# Mutating a minibinder against a DUF3168 protein

The target was a DUF3168 domain-containing protein from a Planctomycetota bacterium.

Target sequence: MPTPFSVQIADAVVAELRTGQFTPAFAPVRRLLPVRELAELDELRVTVIPRAMESVPLARTSERRTYTIDIGVQQRVKQDVEVDAAVVMAVAEEIAGFLFNRTLSEKKEASYVGHGIDPIYSPEHLEELRVATSVVTVRYTL

Starting binder: MKLSEEEYRAYQEAANDLLFAFGDFYEEAYEEGDGEDREVLNEMRRAVSKFVQTLLPFLKRLYNQ

Predicted starting complex, target first:
């Protein structure tokens, strides 16, 4: 059974991120389940998740598919909430800037459409778990 | 000490290779591991991340000298 396009695009996003240089450095990985245990978050973690697909017709026999990929940036708060959250938010912005209008070398057919950062951070994760979480959402068409 | 461009890129590539290879290993091993395995995996992940995050800026500094 062939790998789904949503997974192919998410894996291409992981591969593309691995060609960049970020501060701090991280190993991006793809998951289908966005859940991490708290112990996994002692260091900054970047998780790429295929989120959604939407299709619109272009003609009688053709369609345009738009795939949504989430990139979760997370780290447990160690000392100062504002400092540690700012690190997570800054990395999310750095990831978004890196992917802006960028061709995915391992899935060149997928054209960048846009991105957003929503939430900029999760108040719920911060208050309830002391975890700074920011989510970059990027969209690609096939 | 000053690194040539060739030395800098080679060391940078090796550091990234370690980071990404361990990241992939961690994902597979963590899901299959028990609690003791997961504690060791998290300890190793922290060590690898700290090492690479220290090494890469240091290499860049030696290259830019």
């Amino acid at each position: 059974m062939p790998t789904p396009f949503s997974v192919q695009i998410a894996d291409a996003v992981v591969a593309e991120l691995r060609t960049g240089q970020f501060t701090p450095a991280f190993a991006p990985v793809r998951r289908l389940l966005p859940v991490r245990e708290l112990a996994e978050l002692d260091e900054l973690r970047v998780t790429v998740i295929p989120r959604a697909m939407e299709s619109v017709p272009l003609a009688r026999t053709s369609e345009r598919r738009t795939y949504t990929i989430d990139i979760g940036v997370q780290q447990r708060v160690k000392q100062d909430v504002e400092v540690d959250a700012a690190v997570v938010m800054a990395v999310a912005e750095e990831i978004a800037g890196f992917l802006f209008n960028r061709t995915l070398s391992e899935k060149k057919e997928a054209s960048y459409v846009g991105h957003g950062i929503d939430p900029i951070y999760s108040p719920e994760h911060l208050e309830e778990l002391r975890v700074a979480t920011s989510v970059v959402t990027v969209r690609y068409t096939l | 000490m000053k690194l040539s461009e060739e030395e800098y890129r080679a060391y940078q590539e090796a550091a990234n290779d370690l980071l990404f290879a361990f990241g992939d290993f961690y994902e597979e091993a963590y899901e299959e591991g028990d609690g003791e395995d997961r504690e060791v995996l998290n300890e190793m992940r922290r060590a690898v991340s700290k090492f690479v995050q220290t090494l890469l800026p240091f290499l860049k500094r030696l290259y830019n000298q």

Every structure and binding outcome here was predicted by computation, and none was measured.

## Round 1: Q12M, E27R, Y30D

Together, these first-helix mutations were predicted to weaken binding greatly, leaving no reliable pose. The binder's Glu27 had formed salt bridges with target Arg31, Arg36 and Arg45, so an arginine there probably met repulsion. Gln12 and Tyr30, which had hydrogen-bonded to target Gln21 and Glu37 respectively, may also have been missed.

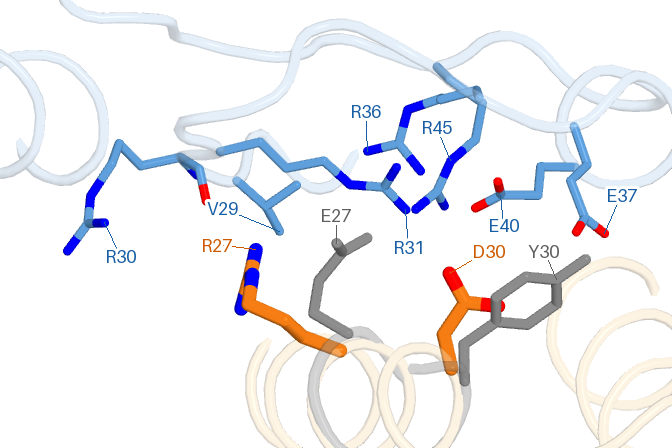
E27R and Y30D overlaid on the earlier pose near target Arg31, Arg36, Glu37 and Arg45, with old side chains gray, new ones orange and target residues blue. These views use one predicted model apiece and draw its polar contacts as dashes; the text counts only contacts that most of the models share.

## Round 2: D17A, Y30R, R45E

This variant scored below the starting design, which remained the template. Binder Arg30 paired with target Glu40 but lost tyrosine's hold on Glu37 and sat near the positive Arg31. In the second helix, Glu45 traded hydrogen bonds to the target backbone for a salt bridge with the target's Arg45, which binder Glu27 stopped pairing with. Position 17 had no steady contact either way.

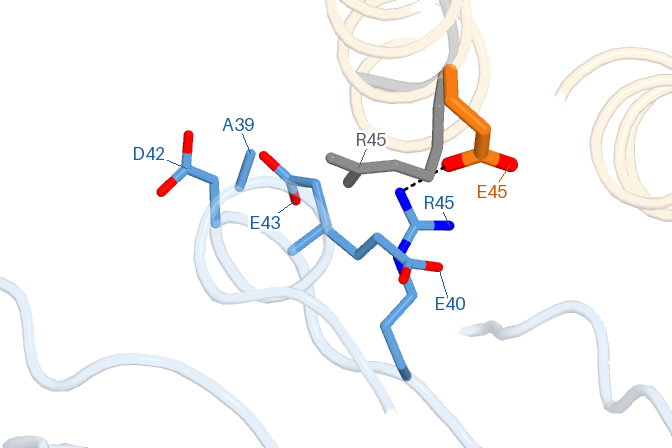
R45E near target Ala39, Glu40, Glu43 and Arg45.

## Round 3: Y8F, L19Q, E27N

Expected affinity fell sharply with these first-helix mutations, and the binder could not be placed confidently. Its Leu19 had rested against target Ala25, Phe26 and Ala27, a nonpolar patch likely ill-suited to glutamine. Asn27 lacked the charge for salt bridges, while Tyr8 had only grazed target Gln21.

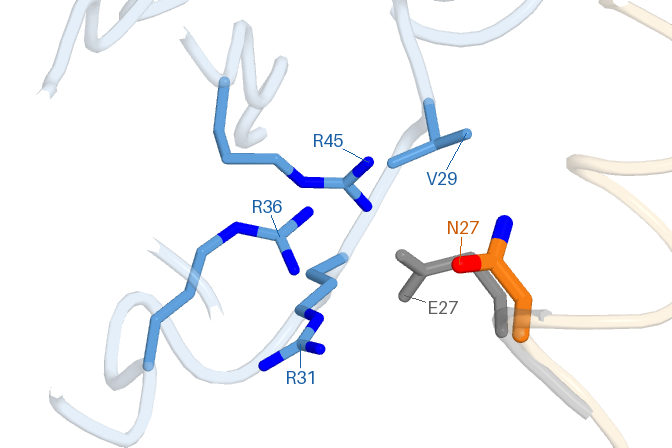
E27N overlaid on the earlier pose near target Val29, Arg31, Arg36 and Arg45.

## Round 4: F20P, E27D, Q53H

The trio scored far below the template and gave no dependable pose. Proline may have disrupted the binder's first helix, where Phe20 had lain against target Arg18 and Ala27. Asp27 kept the charge with less reach, and His53 altered a second-helix contact with target Pro24 and Ala25.

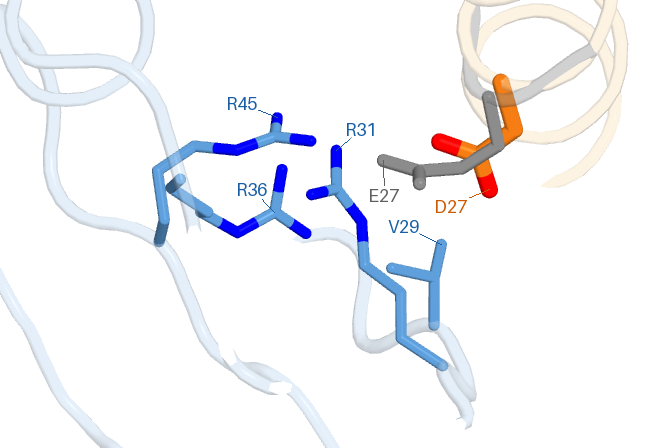
E27D overlaid on the earlier pose near target Val29, Arg31, Arg36 and Arg45.

## Round 5: L19K, Y30R, R45A

Much weaker binding was predicted, with no trustworthy pose. Binder Lys19 would bring charge to the nonpolar patch, and Ala45 could not reproduce arginine's hydrogen bonds to the backbone of target Ala39 and Glu40. With Tyr30 also replaced, the causes could not be separated.

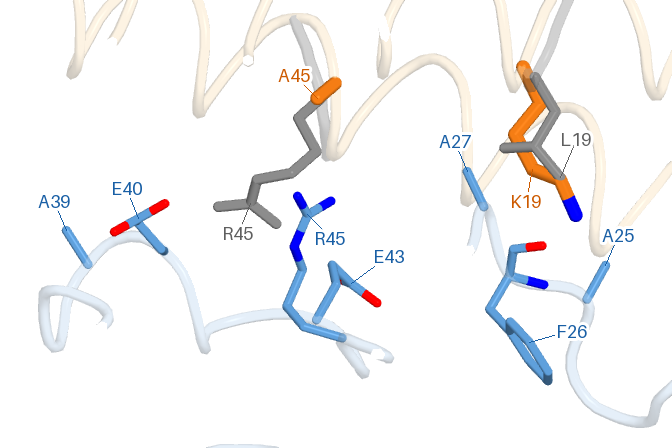
R45A and L19K overlaid on the earlier pose near target Ala25, Phe26, Ala27, Ala39 and Glu40.

## Round 6: Q53N

This second-helix mutation was expected to enhance affinity and entered the template. Like glutamine, Asn53 nestled against target Pro24 and Ala25 and hydrogen-bonded to the Ala25 backbone. The gains lay elsewhere: binder Arg45 bonded to the backbone of target Glu43 and Leu44, and binder Ser49 to Glu43. The shorter amide may have let the helix settle better.

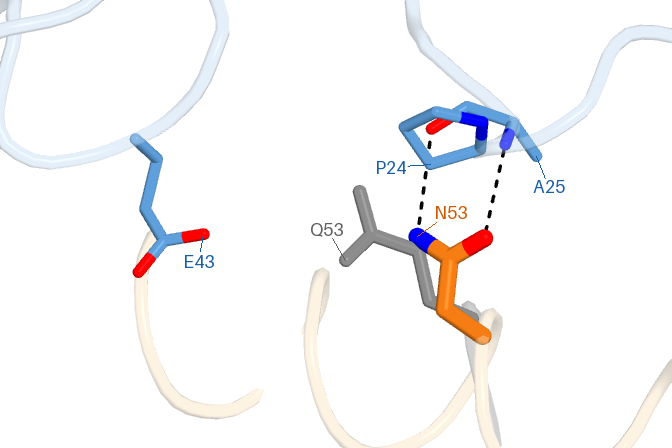
Q53N with target Pro24, Ala25 and Glu43.

## Round 7: L18F, E39K, N42L

Predicted binding hardly changed, and the template stayed. In the binder's second helix, Leu42 kept asparagine's contact with target Ala39 and added Glu40, without evident benefit. Binder positions 18 and 39 had no steady contacts before or after.

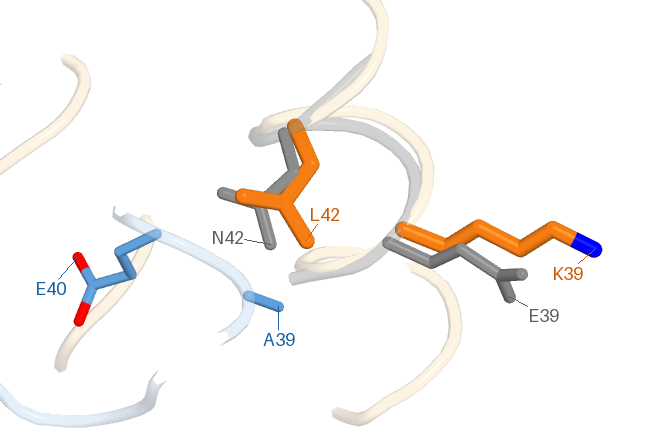
N42L and E39K with target Ala39 and Glu40.

## Round 8: E13Q, D17A, E39K

This combination scored above the template and was carried forward. None of these positions, spread over both helices, touched the target consistently, although binder Asn16 gained a hydrogen bond to target Gln21. Making the binder less negative might have suited the target's acidic stretch from Glu37 to Glu43, but no mutation could be credited individually.

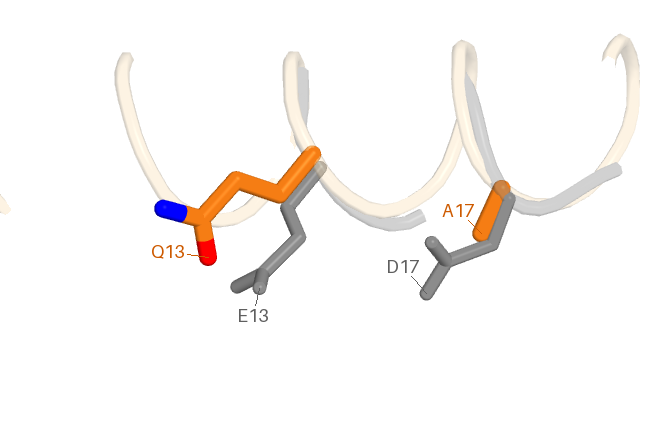
E13Q and D17A, with no target residue close enough to be drawn.

## Round 9: Y30R

Alone, Y30R was predicted to weaken binding. The binder's Tyr30 had lain against target Arg36, Glu37 and Glu40 and hydrogen-bonded to Glu37. Arginine formed a salt bridge with Glu40 but approached target Arg31, while binder Glu31 lost its salt bridges to Arg31 and Arg36. A neutral ring seemed better suited to these mixed charges.

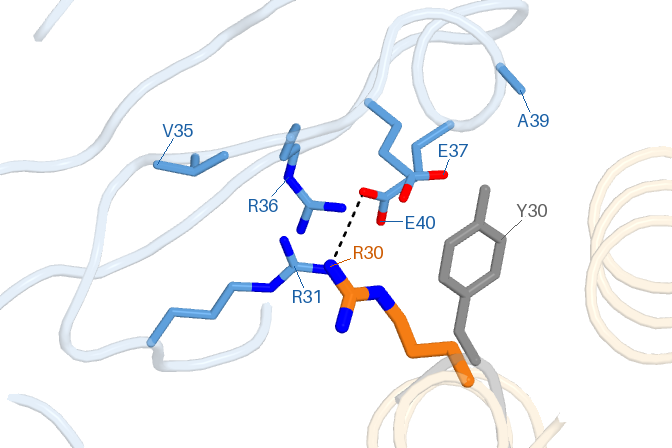
Y30R near target Arg31, Arg36, Glu37 and Glu40.

## Round 10: D24Q

This first-helix mutation was expected to reduce affinity greatly. Binder Asp24 had formed a salt bridge with target Arg18, which neutral glutamine only brushed. Hydrogen bonds from binder Asn16, Glu27 and Arg45 also disappeared, suggesting that the charge pair helped position the whole binder.

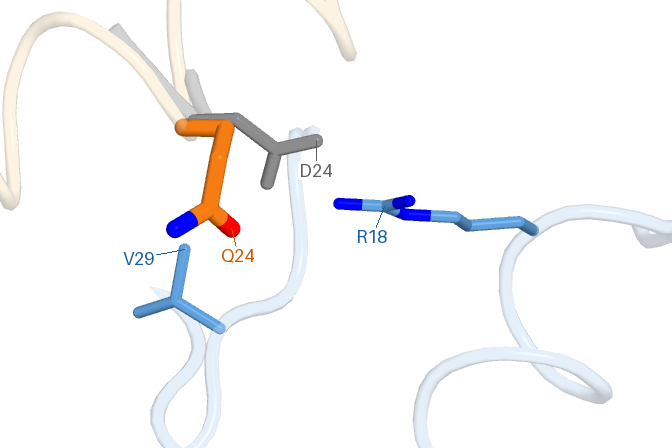
D24Q near target Arg18 and Val29.

## Round 11: L56I

The variant scored level with the template and was not kept. Leu56, in the binder's second helix, had skimmed target Gln21 and Ala25, and isoleucine skimmed only Gln21. So marginal a contact probably left little to lose.

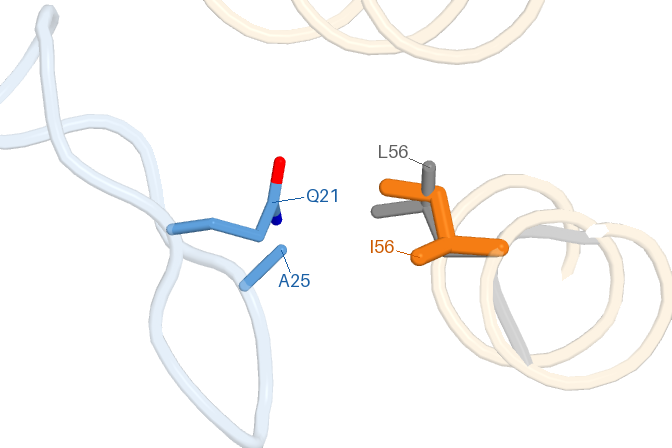
L56I near target Gln21 and Ala25.

## Round 12: F20Y

Expected affinity stayed about the same, as did the template. Binder Tyr20 preserved the ring's packing against target Arg18 and Ala27. Its added hydrogen bond to the Arg18 backbone perhaps only repaid the cost of taking a hydroxyl out of water.

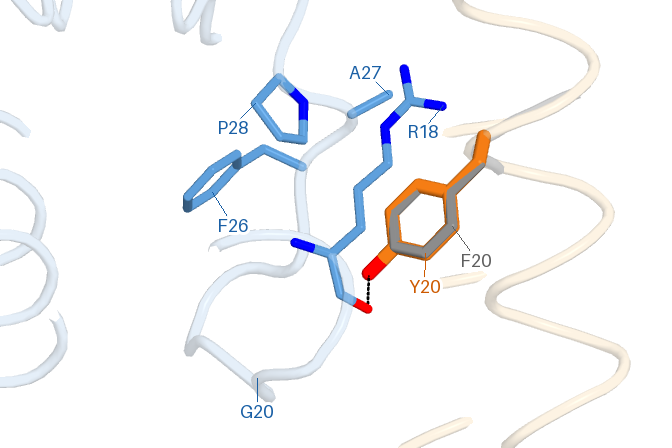
F20Y near target Arg18, Phe26 and Ala27.

## Round 13: Q12Y, G23V, E31L

These first-helix mutations were predicted to weaken binding. Binder Tyr12 leaned on target Gln21 without glutamine's hydrogen bond, and Val23 pressed on Ala27, which glycine had scarcely reached. Leu31 gave up glutamate's salt bridges to target Arg31 and Arg36, and binder Glu27 also lost Arg36. The added packing apparently could not replace these polar links.

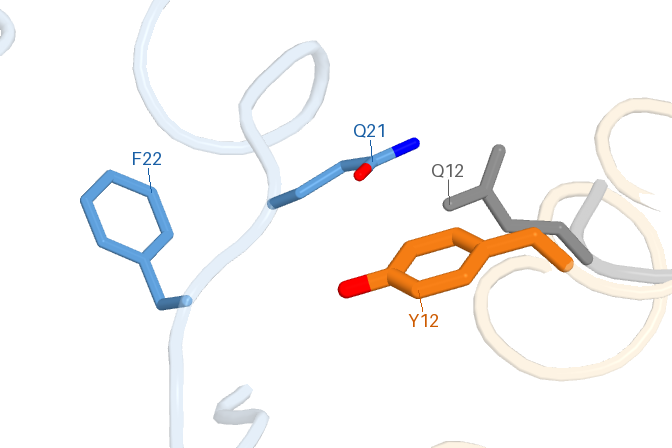
Q12Y near target Gln21 and Phe22.

## Round 14: F20D

F20D scored far below the template, with no convincing pose. Aspartate might have paired with target Arg18, but it could not cover that side chain and Ala27 as the binder's ring had. The site appeared to need nonpolar surface more than an opposite charge.

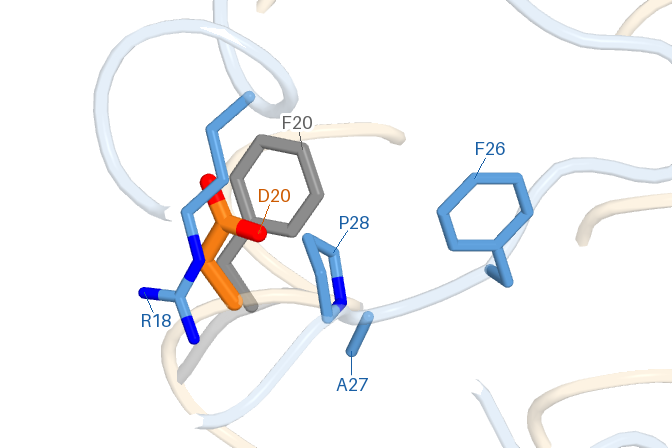
F20D overlaid on the earlier pose near target Arg18, Phe26 and Ala27.

## Round 15: Q12H, Y26E, L56W

A large reduction in affinity was expected for this set. Binder His12 touched target Gln21 without glutamine's hydrogen bond, and the bulkier Trp56 packed against Gln21 and Ala25. Binder Glu26 exchanged tyrosine's hydrogen bond to target Glu40 for a salt bridge with target Arg45. Binder Glu27 lost that same partner, so the new pair may simply have displaced an old one.

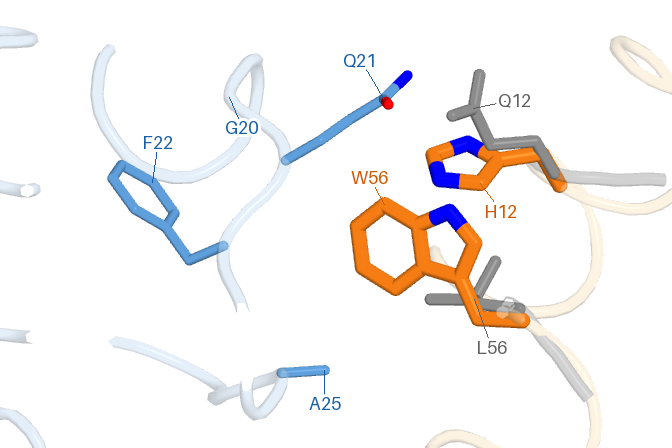
L56W and Q12H near target Gln21, Phe22 and Ala25.

## Round 16: S4N, N16F, L19M

Binding was predicted to weaken considerably. Binder Phe16 replaced asparagine's hydrogen bond to target Gln21 with packing, a plausible cause. However, Met19 could have fitted less well despite retaining leucine's contacts with target Ala25, Phe26 and Ala27. Position 4, in a binder loop, still made no steady contact.

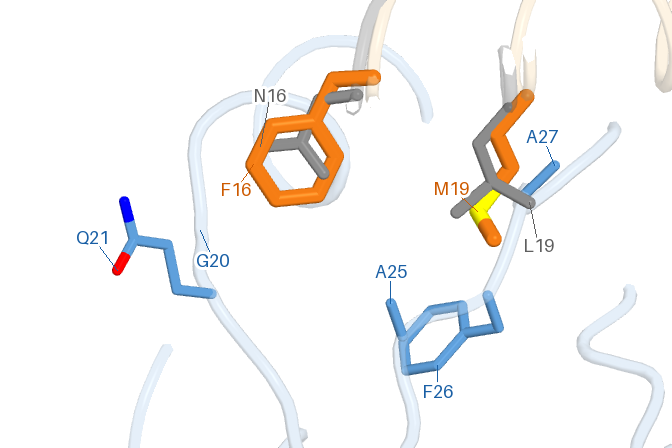
L19M and N16F near target Gln21, Ala25, Phe26 and Ala27.

## Round 17: F20M

Methionine scored below the template's phenylalanine. Binder Met20 still contacted target Arg18 and Ala27 and even reached Pro28, so lost partners did not explain the result. A flat, rigid ring may fit here better than a flexible chain.

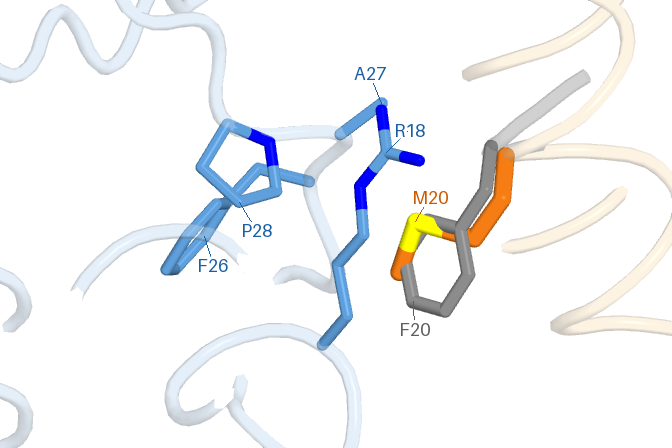
F20M near target Arg18, Ala27 and Pro28.

## The final design

The best design came from round 8, combining Q53N with E13Q, D17A and E39K. It scored far above the starting binder and had a confidently predicted interface.

Final binder: MKLSEEEYRAYQQAANALLFAFGDFYEEAYEEGDGEDRKVLNEMRRAVSKFVNTLLPFLKRLYNQ

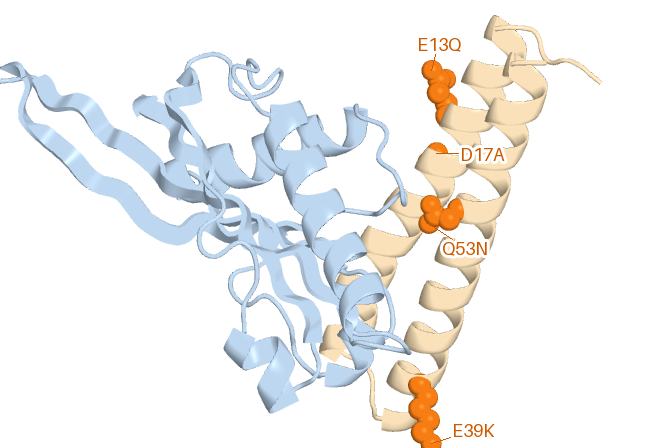
The final complex, with the target pale blue, the binder pale orange and side chains that differ from the start as orange spheres.

## What this target wants

Single mutations gave the clearest guidance. The predictions favored an aromatic ring at binder position 20 against target Arg18 and Ala27, a negative Asp24 beside target Arg18, tyrosine over arginine at binder position 30, and the shorter Asn53 against target Pro24 and Ala25.

Combined mutations gave more tentative support to a nonpolar Leu19 on target Ala25 to Ala27, and to acidic Glu27 and Glu31 facing the target's arginine cluster. They also pointed to binder amides at 12 and 16 for target Gln21, Tyr26 for target Glu40, and binder Arg45 for the backbone around target Glu43.

The predictions favored trimming negative charge outside the interface, at binder positions 13, 17 and 39 together. They argued against removing the acids that meet the target's arginines, putting charge on the binder's nonpolar anchors, or trading established polar contacts for bulk.